Designing a minibinder against a Nudix hydrolase domain-containing protein

A tryptophan lies on one strand of the target, a Nudix hydrolase domain-containing protein, offering its broad indole ring to a prospective partner. A tyrosine, a valine and a lysine lie nearby, and more charged side chains border the site. The binder is a 63-residue minibinder. All structures and binding changes described here are computed, not measured in the laboratory.

Target sequence: MNKYYSTNPTFYVGIDCIIFGFSEGEISLLLLKRNFEPAMGEWSLMGGFVQKDESVDDAAKRVLHELTGLENVYMEQVGAFGAVERDPGERVISIAYYALININEYDRKLVQKHNAYWVNMNELPPLIFDHPEMVEKARELMKQKASVEPIGFNLLPKLFTLSQLQSLYEAIYDEPMDKRNFRKRVAEMDYIEKTDKIDKLGSKRGAALYKFNSKAYRKDPKFKL

Starting binder sequence: GIRVLYISTVYFFDEDHDKWWRGKLAYIEDDDDLDDNGRPRRYWIILYEDDDGRIRILPLPSY

Predicted structure:
């Protein structure tokens, strides 16, 4: 073995996923109550380990798929977390990612098998290791990106009402928005398209359903909500 | 008595009823339930209201 490599230590590289979902005006994280060591019985993010024959990005996609059954999920890297004693079991550097999923569109049996639950992002239980720091950084990065790119639509069903869209962005920014100003802004975005369908579950008279046209957005990518 | 140490909103899927529930995740302490060292036991539970309006308590597994 080349002495340049053999005289240096080797490390485990982990993945931790901060998985955001949205329902009833609230953003939640998918957390697991661990039924395995280390830290059995405690709350943690969903995670796994990078394998020798995959990239870090591919590992993140694989870990998310193993936990949720989902493919083609919007994911972004949060950063590397490498404090010396962050994992009390082994020397592990973790690469954290956040993901945006529709809370109603995943393999429910698979998530239940992992003992996972959606918990309100604003009132999390104590999390193990440095997972709280990962969550805080993920929240900051997601909020920043959502202000300039239409990533928030990944948290909604394909068809949504303007009230749902407003509620989502109020939750992302953690502040109320004026309904008239919000709807005026949406009307200026021709890639947010009104359909001929009506949602009667949330209103007696029904509310119009809208969809996000990503192809139209890419032709004139201006976003601000 | 029961003391609530932590509470938040939780969503979970009930496979037996094929239904989502919105409830409360709580960490509680019961002064009337002591461990082997004489200390009150602590539990993670979920509280939710079923379709009949009854409050249900789902204890989470201890390992």
């Amino acid at each position: 073995m080349n002495k340049y490599y053999s005289t240096n230590p080797t490390f485990y590289v982990g993945i931790d996923c901060i998985i955001f979902g949205f329902s009833e005006g609230e953003i939640s994280l998918l957390l697991l109550k661990r039924n395995f060591e280390p830290a059995m019985g405690e709350w943690s993010l969903m995670g796994g380990f990078v394998q020798k024959d995959e990239s870090v990005d591919d590992a993140a996609k694989r870990v998310l798929h193993e936990l949720t059954g989902l493919e083609n999920v919007y994911m972004e890297q949060v950063g590397a977390f490498g404090a010396v004693e962050r994992d009390p079991g082994e020397r592990v550097i973790s690469i954290a990612y956040y993901a945006l999923i529709n809370i109603n569109e995943y393999d429910r049996k698979l998530v239940q098998k992992h003992n996972a639950y959606w918990v309100n992002m604003n009132e999390l239980p104590p999390l193990i290791f440095d997972h709280p720091e990962m969550v805080e950084k993920a929240r900051e990065l997601m909020k920043q990106k959502a202000s300039v790119e239409p990533i928030g639509f990944n948290l909604l069903p394909k068809l949504f009402t303007l009230s749902q869209l407003q509620s989502l962005y109020e939750a992302i920014y953690d502040e109320p928005m004026d309904k008239r100003n919000f709807r005026k802004r949406v009307a200026e975005m021709d890639y947010i398209e009104k359909t001929d369908k009506i949602d009667k579950l949330g209103s007696k008279r029904g509310a119009a359903l809208y969809k996000f046209n990503s192809k139209a957005y890419r032709k004139d990518p201006k976003f601000k909500l | 008595g029961i003391r609530v140490l932590y509470i938040s909103t939780v969503y979970f899927f009930d496979e037996d009823h094929d239904k989502w529930w919105r409830g409360k995740l709580a960490y509680i302490e019961d002064d009337d339930d002591l461990d082997d060292n004489g200390r009150p036991r602590r539990y993670w539970i979920i509280l939710y209201e079923d379709d009949d309006g009854r409050i249900r308590i789902l204890p989470l597994p201890s390992y």

In the starting model, that tryptophan, Trp43, meets the binder's Leu25, Trp44 and Leu60. The binder's first strand runs alongside a target strand, forming backbone hydrogen bonds with target Trp118 and Asn120. Each candidate carries one or two substitutions, chosen by a script and made in the template, meaning the best design so far.

1. Following E15Q and L60P, the binder–target complex shows impaired predicted binding. Both positions are in binder loops: Glu15 rests against target Lys109, and Leu60 against target Lys33, Trp43 and Tyr117. Glutamine removes a negative charge beside a lysine, while proline shortens a hydrophobic side chain and constrains the backbone. The candidate cannot be placed reliably on the target, so its new contacts are unknown, and either substitution could be responsible. The starting design remains the template.

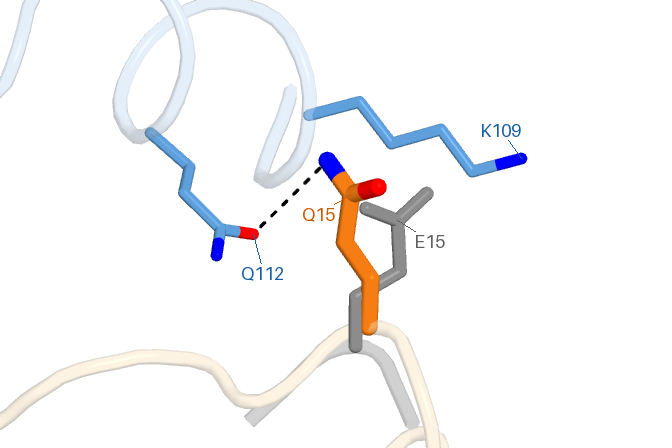
E15Q is shown near target Lys109 and Gln112, with the old side chain in gray, the new one in orange and target residues in blue. The close-ups each come from a single predicted structure, whose polar contacts are dashed; the description keeps to bonds found in a majority of the models.

2. The F12N and L25A candidate is built from the template, and toward the target it is predicted to be by far the weaker binder. Phe12, on the binder's first strand, lies against target Tyr117, and Leu25, on the second, covers target Trp43 and Val119. A polar amide and a methyl group offer much less nonpolar surface, which plausibly explains the loss. No dependable pose emerges, and the two effects cannot be separated. Neither substitution is kept.

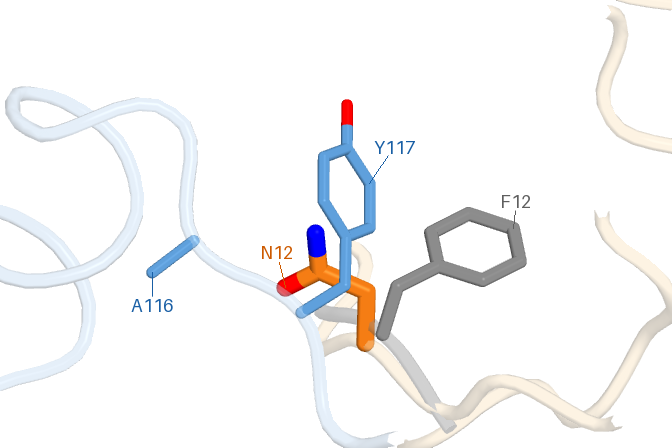
F12N is shown beside target Ala116 and Tyr117.

3. Under G38D and Y63F, computed affinity for the target goes down. Binder Gly38 sits in a loop with no consistent target contact, while the terminal Tyr63 touches target Asn35 and Met40. Aspartate may restrict a loop that relies on the flexibility of glycine, and phenylalanine lacks a hydroxyl that may suit these partly polar surroundings. With the candidate's placement uncertain, both ideas remain conjecture. The template stands.

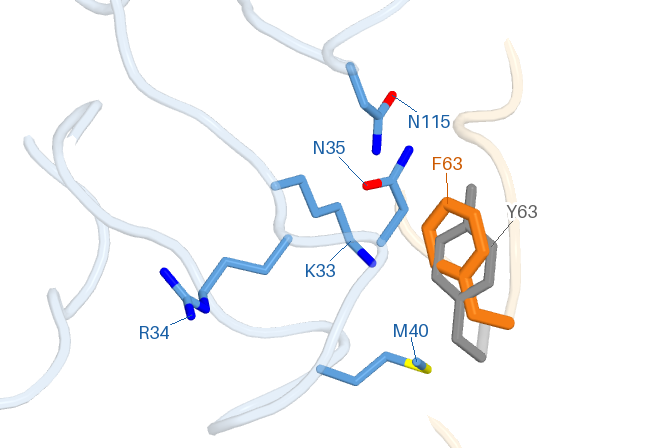
Y63F is shown with target residues including Lys33, Asn35 and Met40.

4. One would expect the L25H candidate, compared with the template, to bind the target much more weakly. Here the second-strand leucine changes alone. Its branched hydrocarbon fits against target Trp43 and Val119, whereas histidine is flat and polar, with nitrogens that need hydrogen-bond partners. The new contacts cannot be assigned, but the result suggests that this patch prefers a nonpolar partner, which also fits candidate 2. Leucine stays.

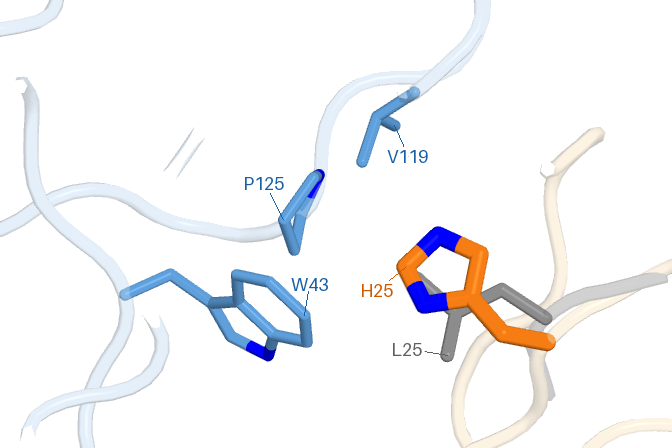
L25H is shown with target Trp43, Val119 and Pro125.

5. Together, Y6P and F13N are predicted to render the binder less potent at binding the target. Both fall on the first strand, where binder Tyr6 hydrogen-bonds to the backbone of target Glu123 and lies along Glu123, Leu124 and Pro125, and binder Phe13 leans on target Arg108. Proline tends to disrupt strands, and asparagine gives up a ring that can lie against arginine. Either might matter, as no trustworthy arrangement of the complex is found. Both are discarded.

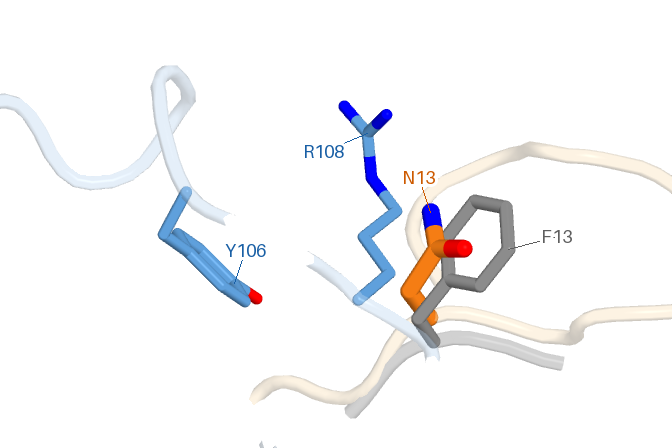
F13N is shown near target Tyr106 and Arg108.

6. Following R22H, the modelled complex shows impaired binding. Arg22, on the binder's second strand, forms salt bridges with target Glu24 and Glu26. Histidine is shorter and mostly uncharged at neutral pH, so it probably cannot replace those interactions, although the candidate's pose is too uncertain to confirm this. The template keeps arginine.

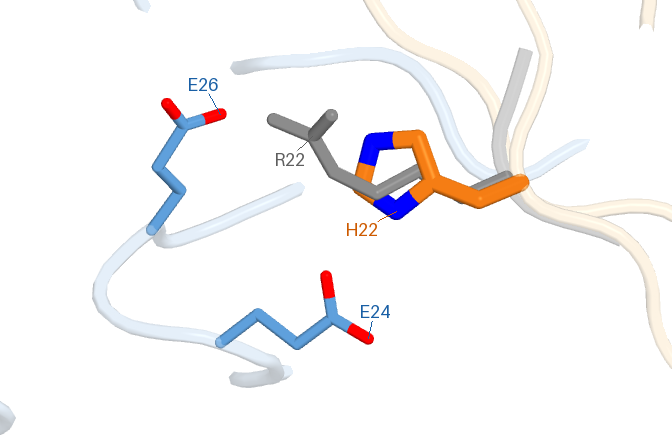
R22H is shown with target Glu24 and Glu26.

7. The candidate built from the template with I28V and W44Y is predicted to be the weaker binder. Binder Ile28, on the second strand, has no regular contact with the target. Binder Trp44, on the third, nestles among target Lys33, Trp43 and Pro125. The smaller tyrosine ring may cover that surface less well, but valine could also loosen the binder's own fold, and there is no reliable pose to help decide. Neither is carried forward.

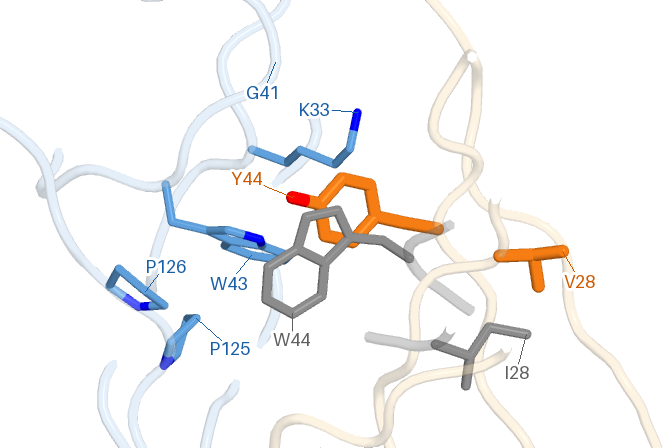
W44Y and I28V are shown with target residues including Lys33, Trp43 and Pro125.

8. Under F13Y, predicted affinity for the target goes up. This first-strand position rests against target Arg108 both before and after the substitution. Tyrosine retains the aromatic ring and adds a hydroxyl, which may be better suited to a polar, charged edge of the site. No new hydrogen bond is evident for it, so the contacts alone do not explain the gain. This candidate becomes the template.

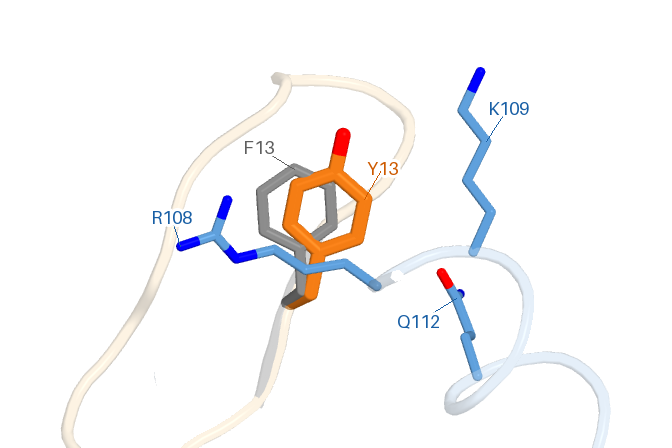
F13Y is shown with target Arg108, Lys109 and Gln112.

9. One would expect the T9E candidate to bind the target more weakly than the template does. Position 9, on the binder's first strand, keeps its backbone hydrogen bond with target Asn120, but binder Tyr11 loses both its hydrogen bond to the backbone of target Ser23 and its packing against that residue. Threonine favors strand geometry, while glutamate brings a negative charge near target Glu26, and either difference might shift the strand. Threonine is retained.

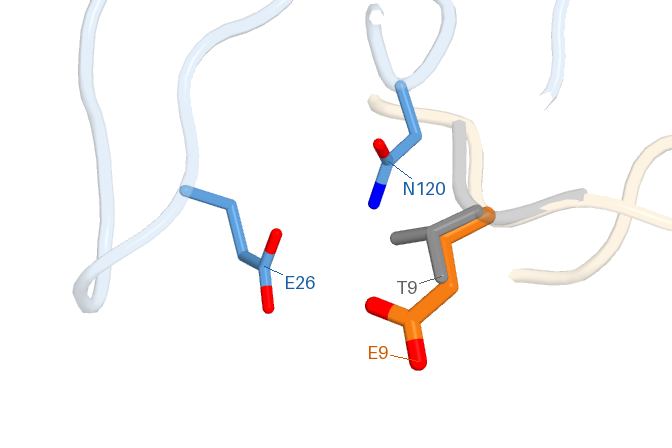
T9E is shown with target Glu26 and Asn120.

10. L60F renders the binder less potent at binding the target, according to the prediction. Phenylalanine in this loop touches the same target residues as leucine, namely Lys33, Trp43 and Tyr117. However, the neighboring binder Pro61 loses its backbone hydrogen bond to target Lys33. The larger, stiffer ring may displace the loop, so that added hydrophobic bulk costs a polar contact next door. Leucine stays.

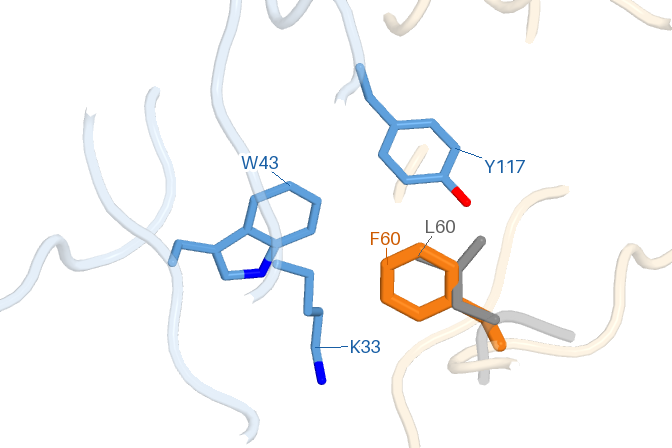
L60F is shown with target Lys33, Trp43 and Tyr117.

11. Following W20T, the complex shows improved predicted binding. In the template, Trp20 on the binder's second strand touches target Ile103, Tyr106, Arg108 and Trp118 and hydrogen-bonds to target Asn104. Threonine only grazes Arg108, yet binder Tyr13 now also reaches target Lys109. Perhaps a small, strand-favoring residue lets its neighbors settle more comfortably. An extensive set of contacts does not prove that a residue is the best choice for its position. W20T joins F13Y in the template.

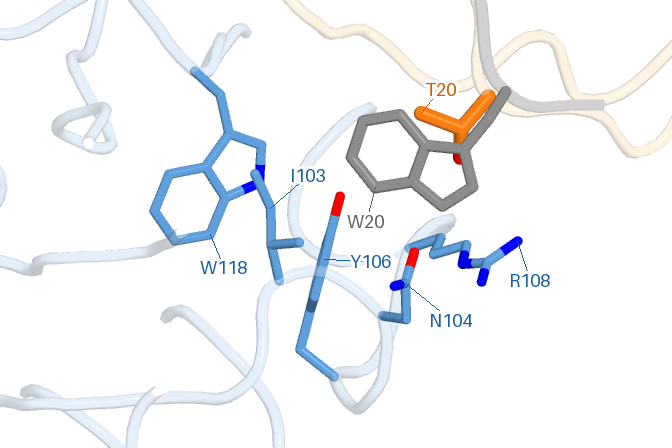
W20T is shown with target Ile103, Asn104, Tyr106, Arg108 and Trp118.

12. The Y6H and E49R candidate is built from the template, and toward the target it is computed to be the stronger binder. On the binder's first strand, His6 preserves the hydrogen bond to the backbone of target Glu123 and the contact with Pro125, but gives up packing against Glu123 and Leu124. Binder Thr9 gains a backbone hydrogen bond to target Glu123, perhaps because the smaller ring lets the strand approach. Third-strand position 49 has no persistent target contact in either form, although its charge reversal could act indirectly. The credit cannot be divided, and both substitutions enter the template.

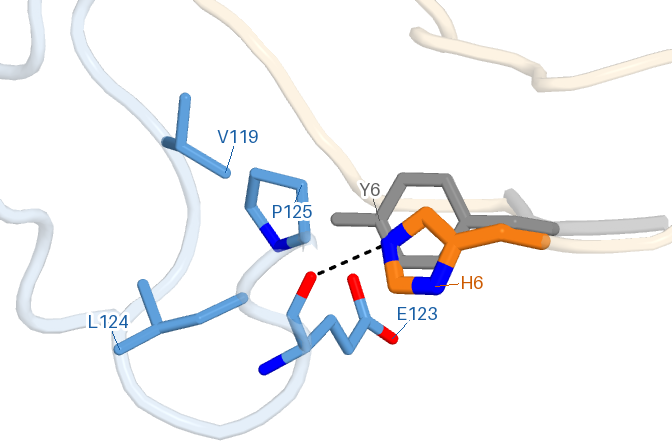
Y6H is shown with target Val119, Glu123, Leu124 and Pro125.

13. Under T20W and Y43R, predicted affinity goes down sharply. The restored binder Trp20 meets target Tyr106 and Trp118, while binder Tyr13 and Glu15 both lose their packing against target Lys109. This echoes candidate 11 and suggests that bulk at position 20 interferes with contacts to that lysine. Binder position 43, on the third strand, makes no lasting target contact before or after, but replacing its tyrosine could disturb the fold and contribute to the loss. The template is unchanged.

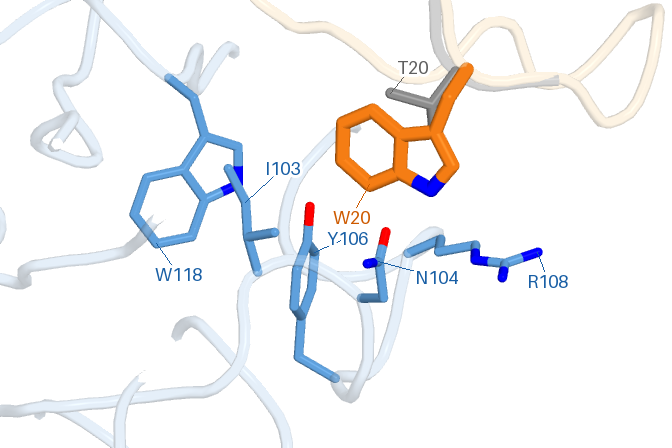
T20W is shown with target residues including Tyr106, Arg108 and Trp118.

14. One would expect the H17N candidate to bind the target about as tightly as the template. Neither histidine nor asparagine at this binder loop position engages the target consistently, so exchanging one polar side chain for another apparently matters little. The template keeps histidine.

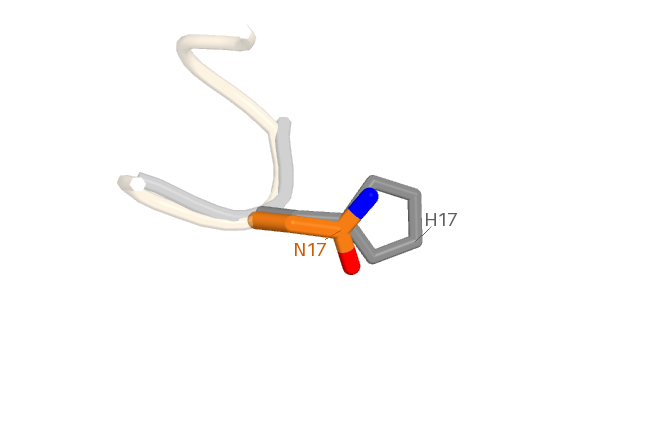
H17N is shown with no target residue close enough to be drawn.

15. Y11M with Y13T is predicted to render the binder far less potent at binding the target. Two aromatic rings leave the first strand. Binder Met11 retains the backbone pairing with target Trp118, still touches Ser23 and Trp118, and adds target Ile103. Binder Thr13 keeps target Arg108 but loses Lys109. Binder Glu15 gives up its packing and salt bridge with Lys109 and touches target Gln112 instead, while binder Thr20 gains a hydrogen bond to target Arg108. The new contacts seem not to compensate for the missing rings and the release of Lys109, though neither substitution can be blamed alone. Both are dropped.

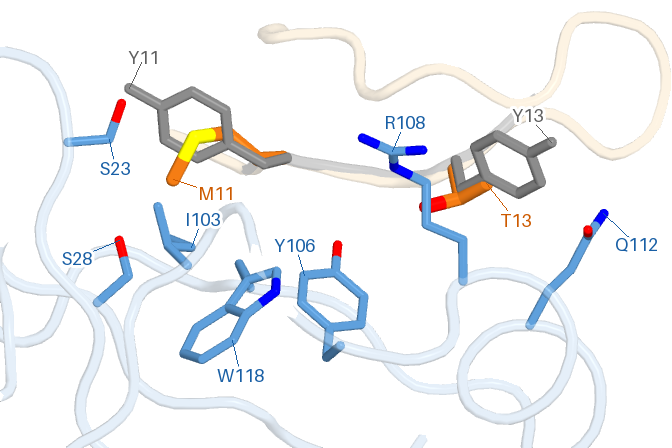
Y11M and Y13T are shown with target residues including Ser23, Ile103, Arg108 and Trp118.

16. Following E15N, the modelled complex shows essentially unchanged binding. Asparagine in this binder loop still lies against target Lys109 but cannot form the salt bridge, and binder Tyr13 gains a backbone hydrogen bond to target Gln112. The two changes may offset each other, or the salt bridge may contribute little, as is common at protein surfaces. Glutamate remains in the template.

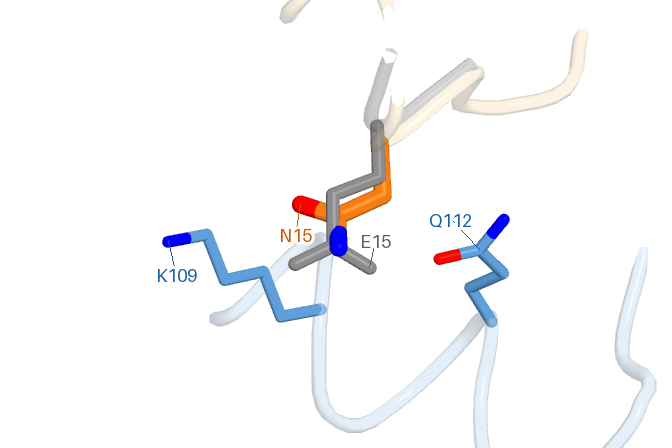
E15N is shown with target Lys109 and Gln112.

The best design is candidate 12, which carries Y6H, F13Y, W20T and E49R. It is predicted to bind far better than the starting design, and its interface is modelled with confidence.

Final binder sequence: GIRVLHISTVYFYDEDHDKTWRGKLAYIEDDDDLDDNGRPRRYWIILYRDDDGRIRILPLPSY

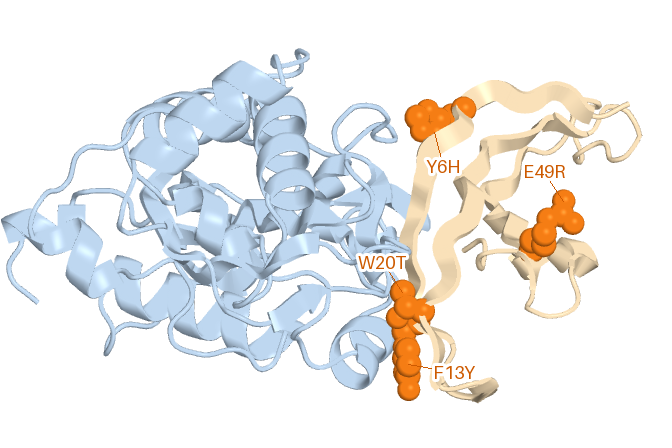
The whole final complex is shown with the target in pale blue, the binder in pale orange and the side chains changed by Y6H, F13Y, W20T and E49R as orange spheres.

The predictions favor a binder that pairs its first strand with the target and covers the patch around target Trp43 and Tyr117 with well-fitted nonpolar side chains. Binder Thr9 and Tyr11 supply the backbone pairing, supported by hydrogen bonds from His6 and Ser8 to target Glu123. Binder Leu25, Trp44 and Leu60 surround the target tryptophan, while binder Val10, Phe12 and Ile46 meet the tyrosine. Single substitutions support leucine at positions 25 and 60, whereas the evidence for binder His6, Tyr11, Phe12 and Trp44 comes from paired changes.

At the edges of the site, the predictions favor a long, positive side chain at binder position 22 facing target Glu26, a tyrosine at 13 against target Arg108 and Lys109, and a small threonine at 20. Binder positions 15 and 17 tolerate asparagine. The choices to avoid in the binder are histidine at 22 or 25, glutamate at 9, phenylalanine at 60, tryptophan at 20 and, less certainly, the removal of aromatic rings from positions 11 to 13.